# Designing a minibinder against a TrmB C-terminal domain protein

The target is a transcription regulator TrmB C-terminal domain-containing protein from Candidatus Nitrosotalea sp. TS.

Target sequence: MQERELTELWNEIPAFMVETSDTKKEKMQMLQGTPQINSKIKSLINNTKDELCLFCTEKDLSRLYYADFFELLSDSISDFKIIVSPARKMPEHARQIDRNKIKIMPGNKWGELCFLVRDSDEVMFFLRNANHISHNVFAMWADSPALIASMRMLFELCWTNSENVY

Starting binder, 75 residues: GREEVAVRAELSPEEAEEIRPLLRDFAAAVQDLIRVLKQKGVSPEKKEDAKKKYRKASKKVRKAFRRAFRAREKQ

In silico complex, binder last:
């Protein structure tokens, strides 16, 4: 049942249970401050081959706008999707984005994490301290396949449910 | 004041070992939530339980990252 299902999950990742393999731990990075976060986002955009999925707040969207990422997205990626939450109307900065590429979602109940997934290869989470403008923004980047798959599936679920917020 | 200029910090081995299982638990909670939300005939109570487990796992991840951030902030 539950214990058996969890055991099967762990068995599907034997690298964490076998000392004899050259198993590498999944990588994680903590990024602090707007310049480093923006540099990483630019790298993620430039390396996207299939799709970039962004789940963010209006404040996150503003940061992307003022860092000129909307032009970078349009020039560099054939496919991207943005969900802005919480939002009840399309934010002003979002009007510059192709309407088919952005949706809004009222308050979300999935937690406070805002995230970006590049293809099936990388995920980045944005974390904030209490409504400070820029100084207290930090992010976590990871390449865990299970986490990436999970966040991509969550994004698609939210995208489907956000399609007709107008 | 001196703003810390360490704009990218690697997690210490101790921090990474604390956070890695929390990320696995979070990923599992997300997958379970999606499975429950896609199942036909699932009761509202089961859906809410899955959402609660997701929120709890998410909170643990956030707390661990905030601790790692504070350890570097010092000020």
């Amino acid at each position: 049942m539950q214990e058996r299902e969890l055991t099967e999950l762990w068995n599907e990742i034997p690298a964490f249970m076998v000392e004899t393999s050259d198993t590498k731990k999944e990588k994680m990075q903590m990024l602090q401050g707007t310049p480093q976060i923006n540099s990483k986002i630019k790298s993620l955009i430039n390396n996207t081959k299939d799709e970039l999925c962004l789940f963010c707040t209006e404040k996150d969207l503003s940061r992307l706008y003022y860092a000129d990422f909307f032009e970078l997205l349009s020039d560099s990626i054939s496919d991207f999707k943005i969900i802005v939450s919480p939002a009840r109307k399309m934010p002003e900065h979002a009007r510059q984005i192709d309407r088919n590429k952005i949706k809004i979602m009222p308050g979300n109940k999935w937690g406070e994490l805002c995230f970006l997934v590049r293809d099936s290869d990388e995920v980045m989470f944005f974390l904030r301290n209490a409504n400070h403008i820029s100084h207290n923004v930090f992010a976590m980047w990871a390449d865990s396949p299970a986490l990436i798959a999970s966040m991509r599936m969550l994004f698609e679920l939210c995208w489907t449910n956000s399609e007709n917020v107008y | 004041g001196r703003e810390e200029v360490a704009v990218r910090a690697e997690l210490s081995p101790e921090e990474a070992e604390e956070i890695r299982p929390l990320l696995r638990d979070f990923a599992a909670a997300v997958q379970d939530l999606i499975r429950v939300l896609k199942q036909k005939g699932v009761s509202p109570e089961k859906k809410e339980d899955a959402k609660k487990k997701y929120r709890k796992a998410s909170k643990k991840v956030r707390k661990a990252f905030r601790r790692a951030f504070r350890a570097r902030e010092k000020q």

The binder's second helix lies along a target helix bearing Leu147, Ser150 and Leu154. Its third helix reaches strands carrying Met30, Leu127 and Met140, and both touch the target's loop residue Trp110. All structures and binding outcomes here are computed predictions, not laboratory measurements.

Each variant is compared with the working design, the best one so far. Mutations are always in the binder.

## 1. What does R20M + R35N do?

Binder Arg20 rests against target Lys25, despite their like charges, and Met28, and hydrogen-bonds to the Glu26 backbone. Arg35 has no lasting contact.

Predicted binding is reduced, and no reliable pose emerges. Methionine removes the charge clash but cannot supply the hydrogen bond, which may be the greater loss.

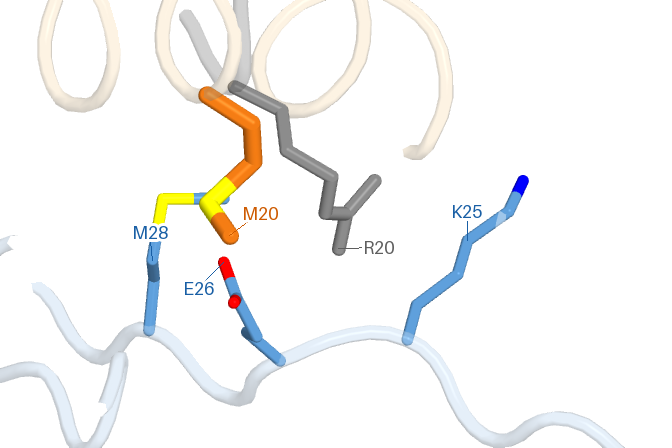
R20M, overlaid on the earlier pose near target Lys25, Glu26 and Met28, with the old side chain gray, the new one orange and target residues blue. These views use one predicted model apiece and draw its polar contacts as dashes; the discussion ignores those that don't recur across predictions.

## 2. How does E3L + F69L + E73R fare?

The binder's Phe69 lies against target Gln32 and Phe138, Glu73 hydrogen-bonds to Gln32, and Glu3 has no regular partner.

This variant is expected to be a weaker binder, and its placement is uncertain. Losing an aromatic ring and reversing a nearby charge could each loosen this end of the interface.

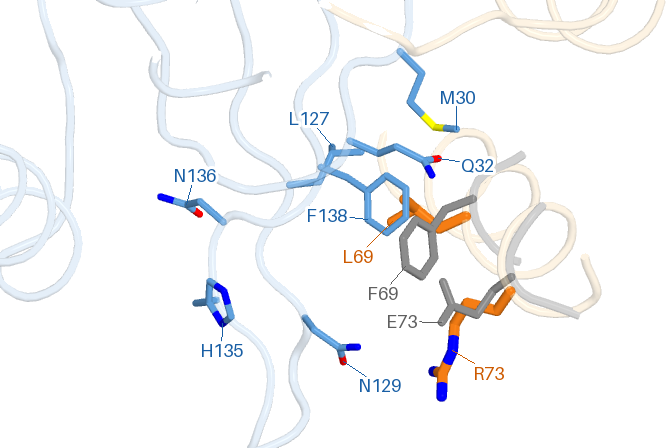
F69L and E73R near target Gln32, Asn136 and Phe138.

## 3. What comes of V7Y + I34M?

Binder Val7 only grazes target Gln32 and Gln36, while Ile34 sits against Met153 and Leu154.

Predicted binding is essentially unchanged. Tyr7 hydrogen-bonds to Gln32, and the longer Met34 also reaches Leu157. The added contacts bring no clear benefit, and the starting design stays.

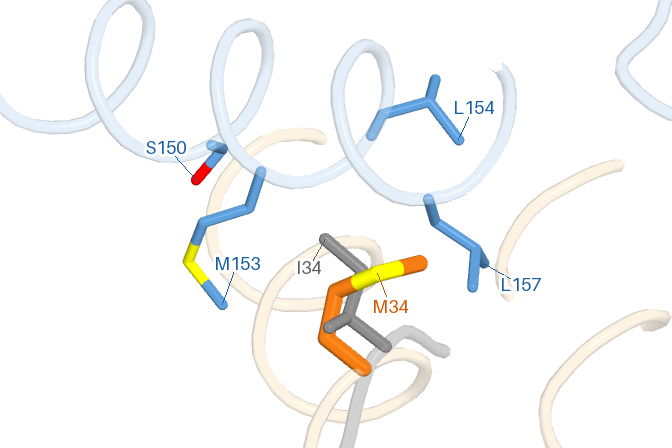
I34M beside target Met153, Leu154 and Leu157.

## 4. What is the effect of Y54W + A68L?

Binder Tyr54 leans on target Trp110 and hydrogen-bonds to its backbone. Ala68 touches Met30.

The pair is computed to be unfavorable, with no dependable pose. Both replacements are larger, so crowding at either site is plausible.

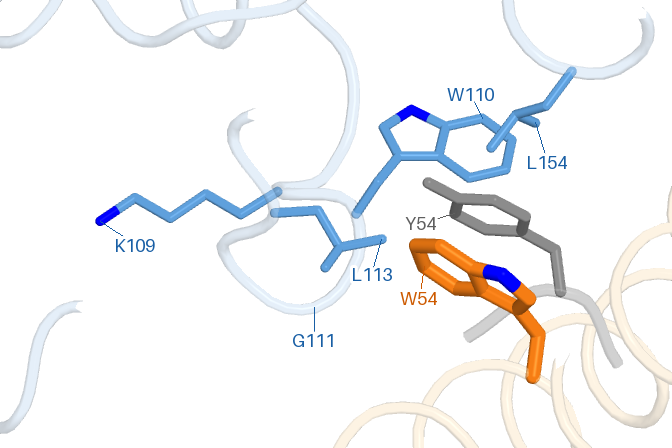
Y54W near target Lys109, Trp110 and Leu113.

## 5. How does the design respond to E10N + F65T?

Binder Glu10 brushes target Gln29, and Phe65 covers Leu127 and Met140.

Predicted binding falls, and the binder cannot be placed with confidence. Small, polar threonine is probably a poor cover for this hydrophobic patch, though E10N may contribute.

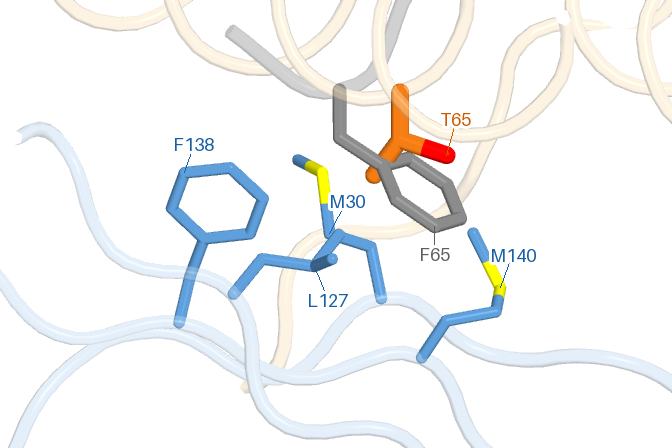
F65T near target Leu127, Phe138 and Met140.

## 6. What happens with R8M + F65Y?

The binder's Arg8 touches target Leu31, and Phe65 lies on Leu127 and Met140.

The predicted outcome is about the same, so neither mutation is kept. Met8 meets Gln29 instead, while Tyr65 holds Met140 and trades Leu127 for Met30. The ring seems able to shift enough to accommodate a hydroxyl.

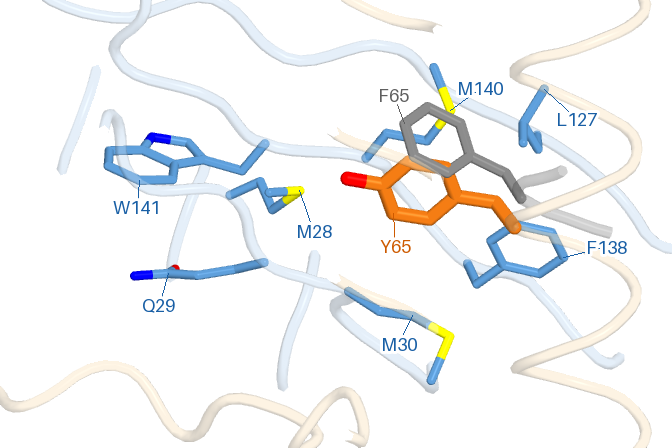
F65Y among target Met30, Leu127 and Met140.

## 7. Where does L23R + A27K + R35L lead?

Binder Leu23 nestles against target Met28 and Leu147. Ala27 touches Ala146 and Leu147, and its backbone hydrogen-bonds to Ser150. Arg35 has no steady partner.

Predicted binding is sharply reduced, and no trustworthy pose is found. The likely cause is forcing long, charged side chains into a close-fitting hydrophobic area.

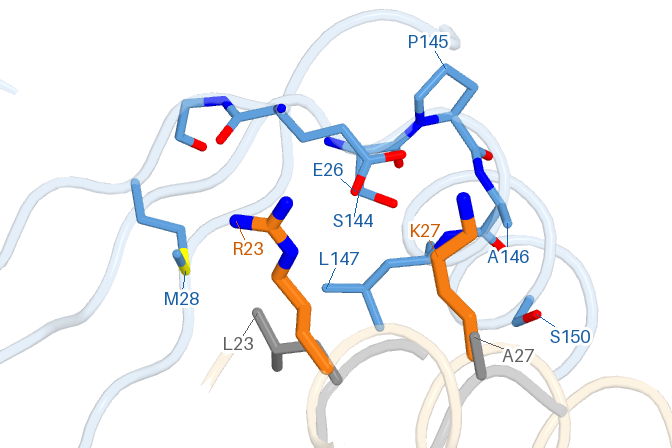
L23R and A27K, overlaid on the earlier pose near target Met28, Ala146, Leu147 and Ser150.

## 8. What does R20L + R62K do?

Binder Arg20 contacts target Lys25, Met28 and the Glu26 backbone. Arg62 lies against Glu112 and Leu113.

The variant is expected to be a much weaker binder, with its pose left unresolved. Leucine, like methionine, has no polar tip to offer at position 20. Lysine keeps the charge at 62 but lacks arginine's broad, flat end. Either could matter.

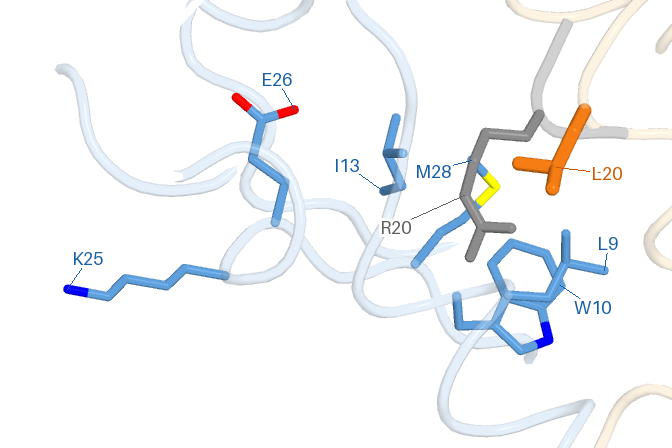
R20L near target Lys25, Glu26 and Met28.

## 9. How does R24E + I34A turn out?

Binder Arg24 makes no persistent contact, whereas Ile34 rests on target Met153 and Leu154.

These mutations are computed to be strongly unfavorable, leaving no credible pose. Since methionine is tolerated at 34, alanine may simply be too short to cover the target helix. The charge reversal at 24 could also play a part.

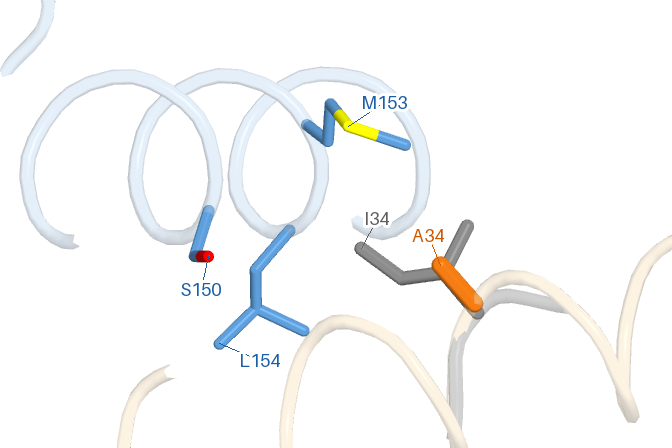
I34A, overlaid on the earlier pose beside target Ser150, Met153 and Leu154.

## 10. What follows from K51F + F65I?

Binder Lys51 has no consistent target contact, and Phe65 sits on target Leu127 and Met140.

Predicted binding is greatly improved, and this variant becomes the working design. Phe51 settles against target Lys109 and Trp110, while Ile65 keeps Met140. The new ring plausibly extends the hydrophobic interface, and isoleucine offers a branched shape without threonine's polarity. Their separate contributions are unknown.

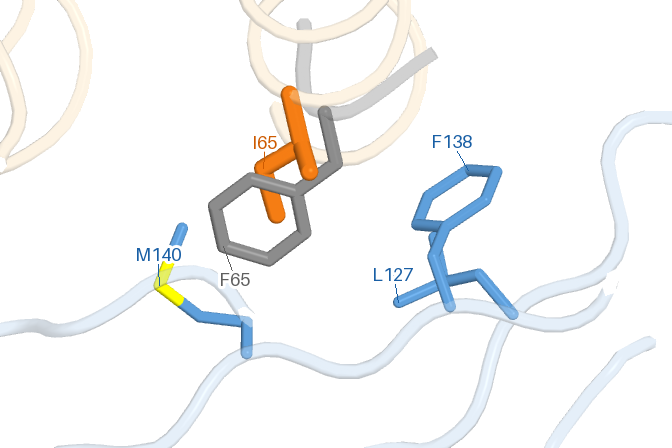
F65I beside target Leu127, Phe138 and Met140.

## 11. What is the result of E4T + L37P + R62Y?

In the new working design, Glu4 skims target Gln32 and Asn136, and Leu37 touches Trp110 and Leu157. Arg62 now lies on Leu127 and hydrogen-bonds to the Glu112 backbone.

Predicted binding drops steeply. Thr4 and Pro37 have no stable contacts, and Tyr62 retains only Leu127. Proline is the leading suspect, since it tends to disrupt helices and here also removes a hydrophobic contact.

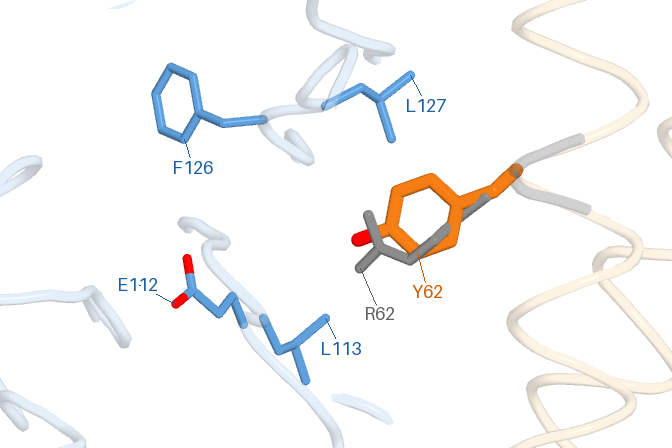
R62Y near target Glu112, Leu113 and Leu127.

## 12. How does E4Y + R20Y + Y54F compare?

Binder Glu4 is barely in reach of target Gln32 and Asn136, and Arg20 now touches just Met28. Tyr54 contacts Trp110 and hydrogen-bonds to its backbone.

Predicted binding hardly moves, and the working design stands. Tyr4 grazes His135, Tyr20 keeps Met28, and Phe54 touches Trp110 and Leu113. The hydroxyl at 54 appears dispensable, and in this background position 20 need not be arginine.

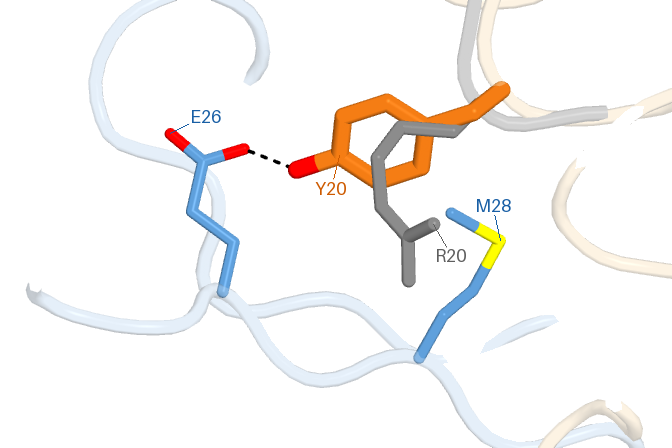
R20Y beside target Glu26 and Met28.

## 13. What does L37F + Y54K bring?

Binder Leu37 spans target Trp110 and Leu157, while Tyr54 meets both the side chain and backbone of Trp110.

Computed binding stays about level, so the pair is not carried forward. Phe37 keeps leucine's partners. Lys54 preserves the backbone hydrogen bond and forms a salt bridge with target Glu112, perhaps offsetting the lost ring contact.

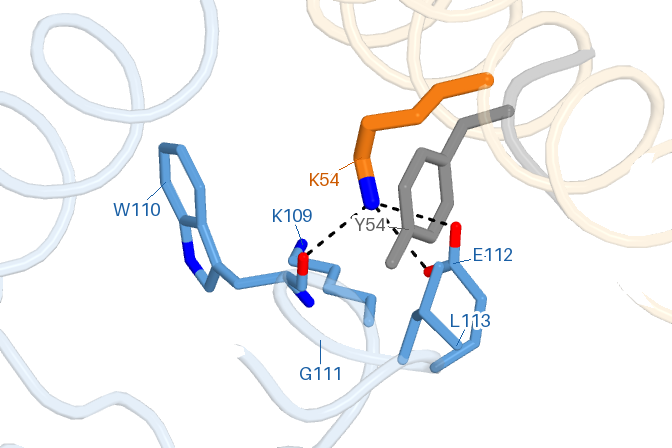
Y54K near target Trp110, Glu112 and Leu113.

## 14. What happens under E4N + R20E + L33F?

Binder Glu4 lightly touches target Gln32 and Asn136, Arg20 lies on Met28, and Leu33 rests against Trp110.

A much weaker binder is expected. Asn4 loses touch, though Glu20 and Phe33 keep their partners. Binder Leu37 comes away from Trp110, and Tyr54 loses its hydrogen bond there. Phe33 may crowd the loop, or Glu20 may be repelled by target Glu26, but the contacts do not settle the cause.

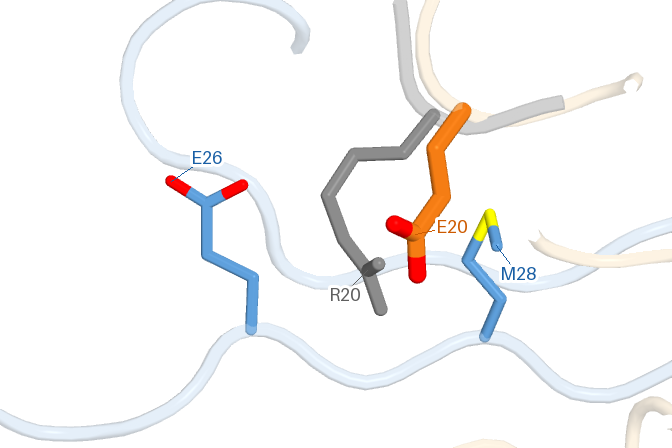
R20E near target Glu26 and Met28.

## 15. How does R24A + F26Y + R62F fare?

Binder Arg24 brushes target Glu26, and Phe26 sits among Phe125, Leu147 and Met151. Arg62 contacts Leu127 and the Glu112 backbone.

Predicted binding is improved, making this the working design. Ala24 has no regular contact, Tyr26 keeps the same partners, and Phe62 lies against both Phe125 and Leu127. Better hydrophobic coverage may outweigh the lost hydrogen bonds at 62 and 54, although no mutation can be credited alone. The similar Tyr62 may have been masked by its companion Pro37.

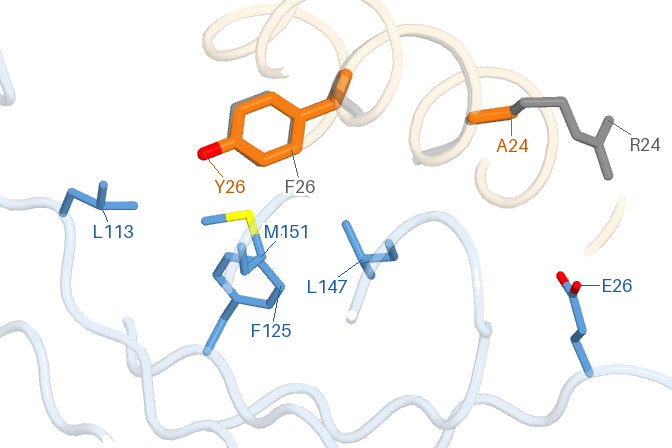
F26Y and R24A, with target Glu26, Phe125, Leu147 and Met151.

## Which design comes out best?

The best design carries R24A + F26Y + K51F + R62F + F65I. It has a confidently modelled interface and is predicted to bind far better than the start.

Final sequence: GREEVAVRAELSPEEAEEIRPLLADYAAAVQDLIRVLKQKGVSPEKKEDAFKKYRKASKKVFKAIRRAFRAREKQ

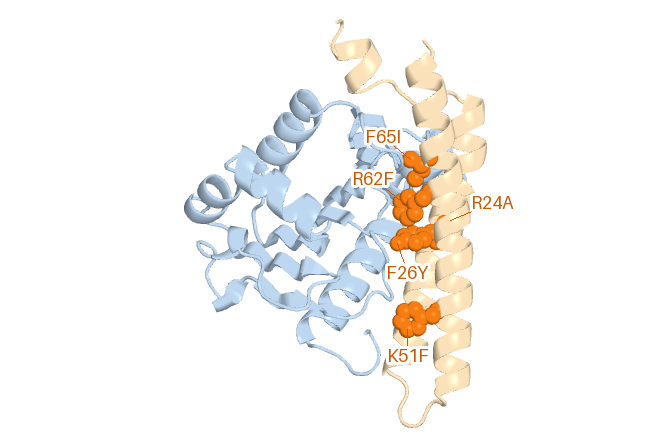
The final complex, with the target pale blue, the binder pale orange and side chains that differ from the start as orange spheres.

## What does this target want from a binder?

The predictions favor broad hydrophobic coverage, though every position was tested alongside other mutations. On the binder's second helix, that means Leu23 against target Met28, an aromatic ring at 26 against Phe125, Leu147 and Met151, and a small residue at 27. Isoleucine or methionine suits 34, and leucine or phenylalanine suits 37. Binder Gln31 adds a hydrogen bond to target Ser150.

On the third helix, the favored combination puts Phe51 against target Lys109 and Trp110, Phe62 over Phe125 and Leu127, Ile65 on Leu127 and Met140, and Phe69 by Met30 and Phe138. Position 54 accepts tyrosine, phenylalanine or lysine, and position 20 accepts arginine or tyrosine.

The computed losses argue against charges at 23 and 27, alanine at 34, proline at 37, threonine at 65, and methionine, leucine or glutamate at 20. Less certainly, they caution against extra bulk at 33, 54 or 68, lysine at 62, and replacing Phe69 and Glu73 together.